Designing an antibody Fv against NhaP2

The site on NhaP2, a K(+)/H(+) antiporter from Pseudomonas, posed a mixed chemical problem. A binder had to cover exposed backbone, small hydrophobic patches, and both acidic and basic side chains, all lying close together. Every structure and binding outcome described here was computed, and none was measured.

Target sequence: MFSQAPQRGLDLRFFGDFVLEGDAQLGAVSALYGLKLEGIDPDMPLSRFITQKVGGAPVVGDQVEWNNTIWTVAVMDGNKIGKVGVRFPEGSRPGPGLFL

Starting Fv: VH: QVQLVQSGAEVKKPGSSVKVSCKASGGLSSVYYLSWVRQAPGQGLEWMGWINPQIRLANYAQKFQGRVIITADESSNTAYMELNSLKSEDTAVYYCAKALDLIDDGVIVYRNPAFAIWGQGTMVTVSS VL: DIVLTQTPLSLPVSLGDQASISCRSSQSLVGSNGNTFLHWYLQKPGQSPKLLIYKASNRASGVPDRFSGSGSGTDFTLKISRVEAEDLGVYFCSQSVRSDRTTFGAGTKLELK

The two are predicted to dock like this:
């Protein structure tokens, strides 16, 4: 059984500057974007981190703010977060060449 | 501090639609979870749906799917709830409500629907 | 849907009494991080609901300490240590384990004997 889908006509770019796989490890994500990862297991998947902070069952559109950055549940894969949008503050957006 | 101010009472015929507004006087830019809840006379509370105005994504309770449209206009700091195909059983006070923002180990969580701020309510009467 | 059953539906009191209101959930309200997604509201006659307690036991801003919430899992209690006239009204519990499936209890009316 799936939760309600997002409204039709929305695309993933409404969820952030980049869309990440939920399985991406926090250590890799933090290194890629220059984020502080204090006291958190670097092998923890992004999906698990967001789920733990949300604390209930995640729903598309749930948001957290971490490292001065907005993280949005973009796609659910069953009961697990499949994709996460990340939106940086205007002056801190990473350049495309740094993340290829 | 956000305050929610709703549009005035409405009297509607069955089969018509109503659109209730909810203006966030502190602005919608800091509102990430805004719900609509209704209360029929002498009855309890019934959740209808929510919107994240920041991404204009709405979710609806199954009972209202296909009849309710929740939208937000950031330029006017106003959210709207439109209920279509009205029936006499839709007679109720309609509230907008903002969820409490929580902090967990330096992470701000925008999804907790413990509703800290409520609009004053809008009475919608559907009479045949 | 998670069903919340409140007891009693009506609670007559005298001012100064201790009052206790129960909310029972059809499913556990404990989330993946150990938080409990059970909330309490007071609705006074002619007014909007007002948040009293969130996540089972946390008092909302401006709520007097005579209100306390307790419980876990499926059984929850709201206590008022000394009822004042301003406490009269209807108390609702609510759950939000999923943000898109919020439900409410039917309410408990706290009223004078």
């Amino acid at each position: 059984m799936f939760s309600q889908a997002p409204q039709r006509g929305l695309d993933l770019r409404f969820f952030g500057d980049f869309v990440l796989e939920g399985d991406a490890q926090l250590g890799a994500v933090s290194a890629l974007y220059g984020l502080k990862l204090e006291g958190i297991d670097p092998d923890m998947p992004l999906s698990r981190f967001i789920t733990q902070k949300v604390g209930g069952a995640p729903v598309v559109g749930d948001q957290v703010e971490w490292n001065n950055t907005i993280w949005t549940v973009a796609v659910m894969d069953g009961n697990k977060i499949g994709k996460v949008g990340v939106r940086f503050p205007e002056g801190s957006r990473p350049g495309p060449g740094l993340f290829l | 501090q956000v305050q929610l101010v709703q549009s005035g009472a409405e009297v509607k015929k069955p089969g018509s639609s109503v659109k209730v507004s909810c203006k966030a006087s502190g602005g919608l830019s800091s509102v990430y979870y805004l719900s609509w809840v209704r209360q029929a006379p002498g009855q309890g509370l019934e959740w209808m749906g929510w919107i994240n105005p920041q991404i204009r994504l709405a979710n609806y309770a199954q009972k209202f799917q296909g009849r309710v449209i929740i939208t937000a206009d950031e330029s006017s700091n106003t959210a709207y709830m439109e209920l279509n195909s009205l029936k006499s059983e839709d007679t109720a006070v309609y509230y907008c409500a903002k969820a409490l923002d929580l902090i967990d180990d330096g992470v701000i969580v925008y999804r907790n629907p413990a509703f800290a701020i409520w609009g004053q309510g809008t009475m919608v009467t559907v009479s045949s | 849907d998670i069903v919340l059953t409140q007891t009693p539906l009506s609670l007559p009191v005298s001012l100064g009494d201790q009052a206790s209101i129960s909310c029972r959930s059809s499913q556990s309200l404990v989330g993946s991080n150990g938080n409990t997604f059970l909330h309490w509201y007071l609705q006074k006659p002619g007014q909007s609901p007002k948040l009293l307690i969130y996540k089972a036991s946390n008092r909302a801003s401006g709520v007097p300490d005579r209100f306390s919430g307790s419980g876990s899992g499926t059984d929850f209690t709201l206590k008022i240590s000394r009822v004042e006239a301003e406490d009269l009204g209807v108390y609702f519990c609510s759950q939000s384990v999923r943000s898109d499936r919020t439900t409410f209890g039917a309410g408990t009316k706290l009223e004078l004997k």

Binder residues carry HC (heavy chain) or LC (light chain), and unprefixed residues belong to the target. Numbering runs sequentially along each chain. Each variant was compared with the parent sequence, the best design up to that point.

The first variant was LC S32L/D100L. LC S32, in CDR-L1, had hydrogen-bonded to the backbone of T51 and G55, while LC D100, in CDR-L3, lay against V59. The variant ranked far worse and was dropped. It gave no reliable pose from which to read new contacts. Losing the serine hydroxyl may have mattered, but either leucine could have been responsible.

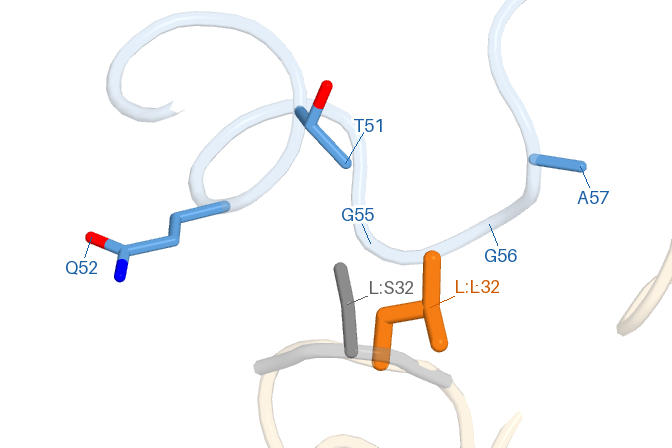
LC S32L near target T51 and G55, with the old side chain gray, the new one orange and target residues blue. The close-ups each come from a single predicted structure, whose polar contacts are dashed; the text counts only contacts that most of the models share.

Next came HC R111A with LC V97L. HC R111, in CDR-H3, had touched V54, hydrogen-bonded to the A57 backbone and formed a salt bridge with D62. LC V97 had a backbone hydrogen bond with A57. The modelled interaction got stronger, and this became the parent sequence. The alanine still touched V54 and D62, the leucine kept the backbone bond, and CDR-H2 gained contacts with F14, G61 and T72, although HC Y110 lost some packing. Perhaps relief from a bulky arginine outweighed the lost salt bridge, but neither mutation was tested alone.

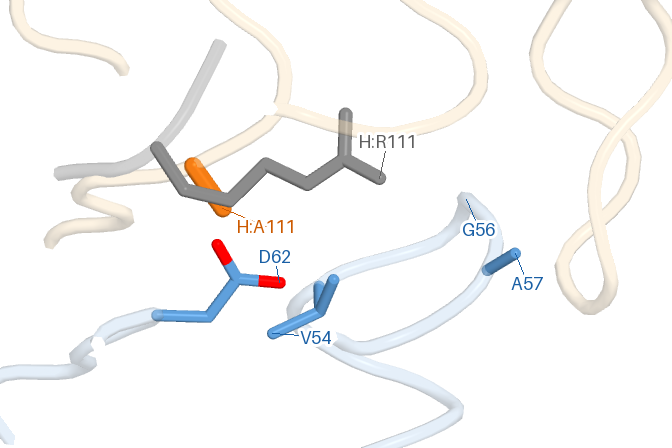
HC R111A beside target V54, A57 and D62.

HC Y33K replaced a CDR-H1 tyrosine that hydrogen-bonded to both the backbone and side chain of D62. It scored level with the parent sequence and was not kept. The lysine formed a salt bridge with D62, apparently trading one polar interaction for another of similar worth.

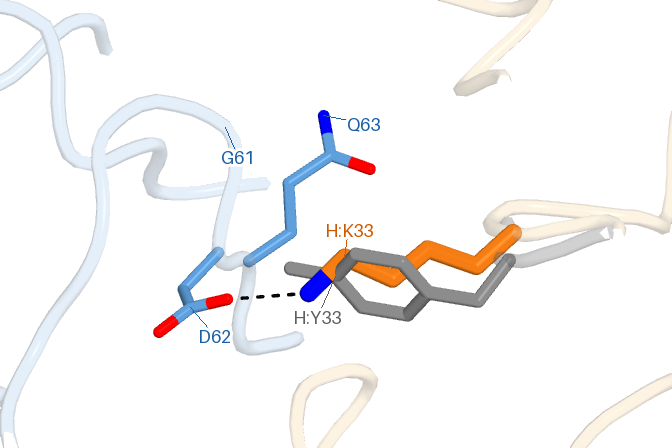
HC Y33K with target G61, D62 and Q63.

HC G106Q was paired with LC R98K. The CDR-H3 glycine had only grazed E65, and the CDR-L3 arginine had rested on A57 and V59. This variant was predicted to bind more weakly and was discarded. The glutamine reached the E38 backbone and the lysine preserved the packing, so the contacts did not explain the decline.

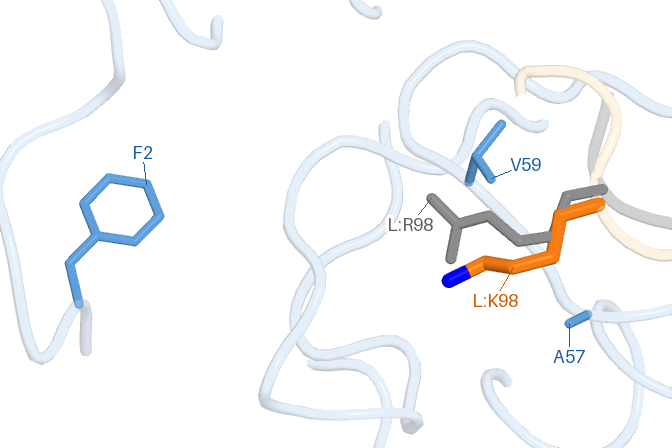
LC R98K near target A57 and V59.

HC V31G/A116D changed positions in CDR-H1 and CDR-H3 that had no lasting target contact. The result ranked better and became the parent sequence. The glycine just brushed Q63 and I70, and the aspartate still made no steady contact. HC Y33 settled against G61, while HC Y32 left Q63 and HC N52 and HC I55 lost interactions with G61. The benefit may have come indirectly, through loop shape.

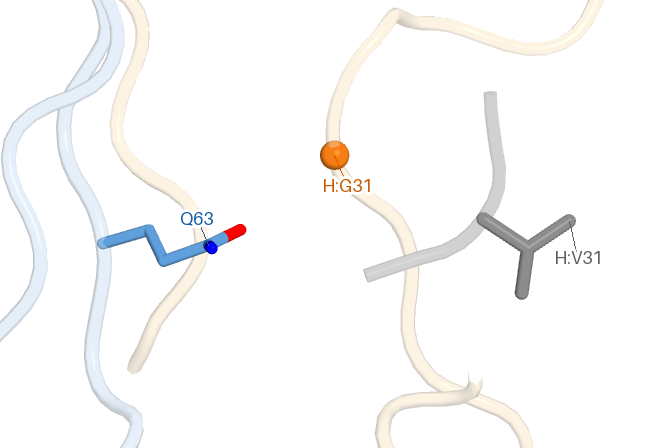
HC V31G near target Q63, with the old binder laid onto the new pose.

LC R98P returned to the arginine lying across A57 and V59. It scored far below the parent sequence, which stayed unchanged. Proline lost V59 and scarcely reached A57. A long side chain probably served as a packing surface here, and the proline ring may also have distorted CDR-L3.

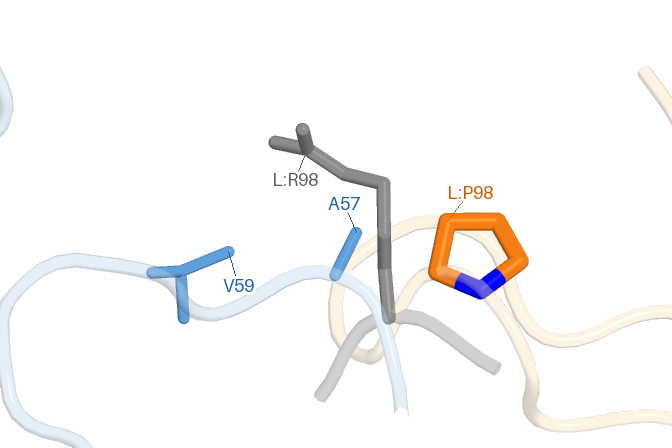
LC R98P with target A57 and V59.

In HC D104S with LC D100E, the CDR-H3 aspartate had packed against K53 and formed a salt bridge with it, and the LC aspartate had touched V59. The variant was expected to be a much weaker binder and was set aside. Serine hardly contacted K53, whereas glutamate stayed on V59. The lost charge pair was the likeliest cause, though it was not isolated.

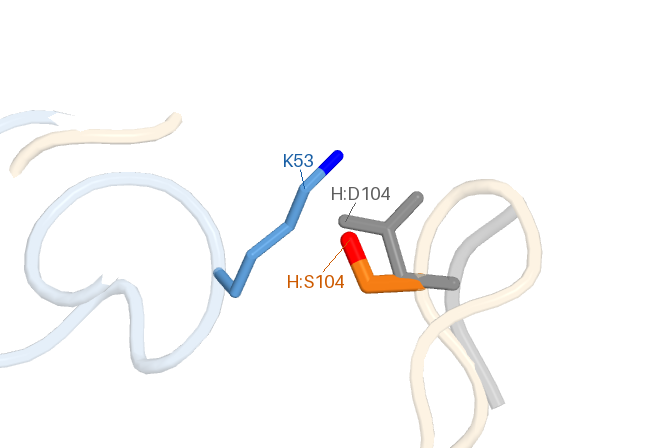
HC D104S beside target K53.

HC Y32E/R56K altered a CDR-H1 tyrosine by now without steady contact and a CDR-H2 arginine resting on F14. The ranking was essentially unchanged, and the parent sequence stood. Neither new residue engaged the target consistently, suggesting that the arginine's contact with F14 contributed little.

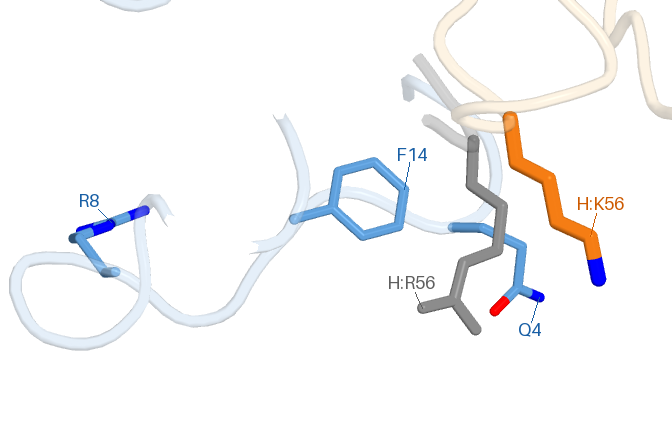
HC R56K with target Q4, R8 and F14.

HC N52R replaced a CDR-H2 asparagine that now only skimmed G61 and Q63. This variant was predicted to bind more tightly and became the parent sequence. Arginine packed on G61, hydrogen-bonded to its backbone and formed a salt bridge with D62. The HC Q54 backbone also gained a hydrogen bond to R87, while HC Y33 gave up its G61 contacts. Arginine's reach and multiple donors probably let it satisfy backbone and carboxylate together.

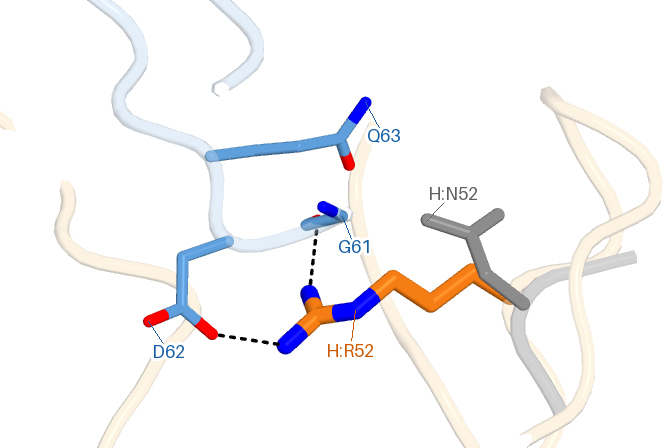
HC N52R with target G61, D62 and Q63.

HC I108V shortened a CDR-H3 residue that packed on E65 and paired with its backbone. It scored about the same and was not adopted. Valine kept both interactions, so the extra carbon seemed dispensable. The HC Q54 bond to R87 disappeared without evident cost.

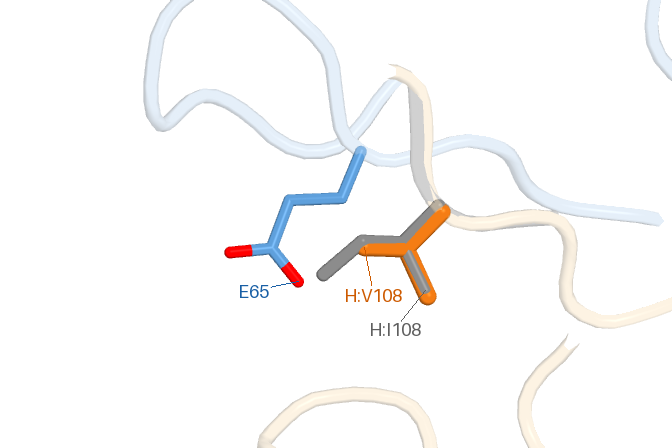
HC I108V beside target E65.

HC I108P put proline at that same E65 contact. The modelled interaction got weaker, and isoleucine was retained. Packing and backbone bonding to E65 persisted, and HC S30 gained a hydrogen bond to E65, but neighboring HC V107 lost V64. Proline's rigid ring and missing amide hydrogen plausibly suited this strand-like pairing poorly.

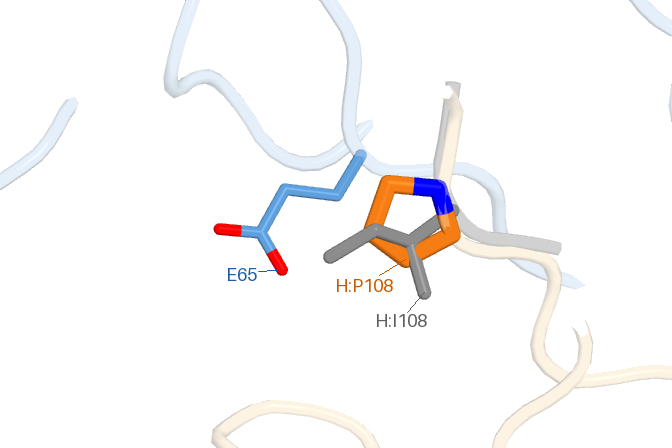
HC I108P beside target E65.

HC S30Q/A111E changed a CDR-H1 serine lightly touching E65 and I70, and the alanine against V54 and D62. The pair ranked far worse and was rejected. Glutamine remained marginal. Glutamate added packing and a hydrogen bond to the Q63 backbone, but brought its negative charge close to D62. Repulsion probably outweighed those gains, although the glutamine's share was unknown.

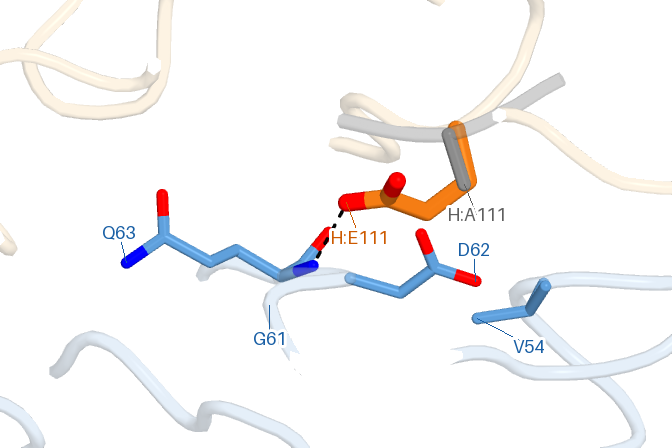
HC A111E with target V54, D62 and Q63.

HC I108Y came with LC S99M. The isoleucine had lain along E65, and the CDR-L3 serine had hydrogen-bonded to D62. This variant was predicted to bind far more weakly and was not carried forward. Tyrosine preserved the E65 interactions, but methionine only brushed V59 and D62. That pointed toward the lost hydroxyl, without excluding a cost from tyrosine's bulk.

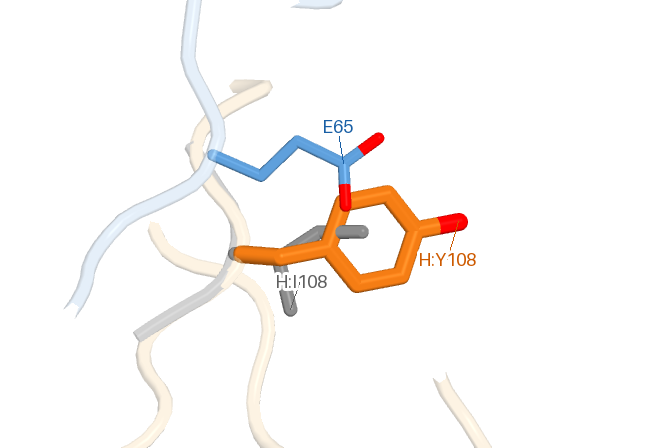
HC I108Y beside target E65.

HC R56K was then combined with LC L97F, changing the arginine on F14 and the leucine whose backbone bonded to A57. The variant ranked alongside the parent sequence and did not replace it. Lysine again lost F14, while phenylalanine kept the backbone bond and added packing on G56 and A57. The LC position seemed to act mainly through its main chain.

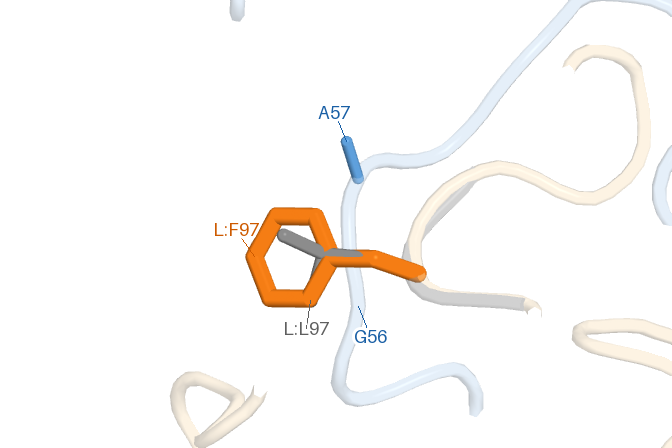
LC L97F with target G56 and A57.

HC D104K with LC D100V replaced the salt-bridge partner of K53 and the aspartate against V59. It scored far below the parent sequence and was dropped. Valine still touched V59, but the new lysine made no stable contact, as would be expected if K53 repelled it. Both HC D104 variants also changed LC D100, so their effects could not be separated.

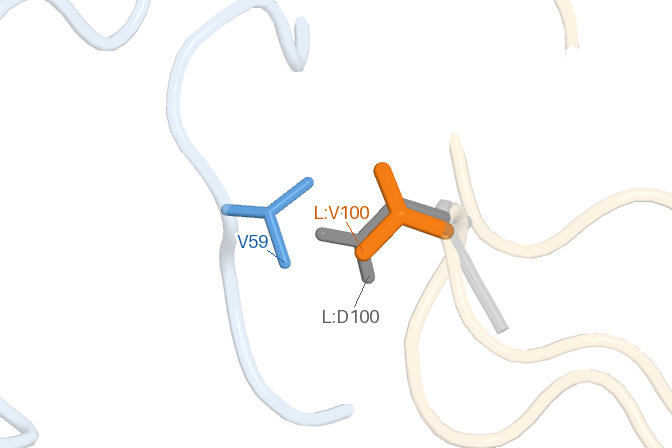
LC D100V beside target V59.

The best design overall carried HC V31G/N52R/R111A/A116D and LC V97L. It ranked far better than the start and had a confidently predicted interface.

Final Fv: VH: QVQLVQSGAEVKKPGSSVKVSCKASGGLSSGYYLSWVRQAPGQGLEWMGWIRPQIRLANYAQKFQGRVIITADESSNTAYMELNSLKSEDTAVYYCAKALDLIDDGVIVYANPAFDIWGQGTMVTVSS VL: DIVLTQTPLSLPVSLGDQASISCRSSQSLVGSNGNTFLHWYLQKPGQSPKLLIYKASNRASGVPDRFSGSGSGTDFTLKISRVEAEDLGVYFCSQSLRSDRTTFGAGTKLELK

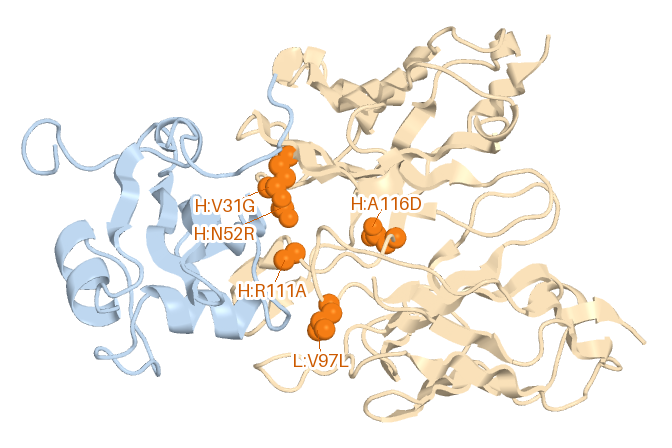
The final complex, with the target pale blue, the binder pale orange and side chains differing from the start as orange spheres.

Taken together, the predictions favored complementary partners for the target's charges: arginine at HC 52 and serine at LC 99 for D62, and aspartate at HC 104 for K53. Only the arginine's benefit was shown by a single mutation. Alanine was the preferred residue at HC 111, against V54 and D62.

Backbone pairing ran from HC 108 and HC 110 to E65 and Q63, and from LC 32 and LC 97 to G55 and A57. The predictions favored keeping serine at LC 32, isoleucine or valine at HC 108, and leucine or phenylalanine at LC 97. They also favored the long arginine at LC 98 over A57 and V59. Hydrophobic HC I55, HC L57, HC V107 and LC F37 supplied further packing, though they were never varied.

The predictions disfavored proline at HC 108 or LC 98 and, less certainly, like charges facing D62 or K53 and the loss of hydrogen-bonding serines. Every variant that replaced LC D100 also ranked far worse, always alongside another suspect mutation, so keeping that aspartate was the cautious choice.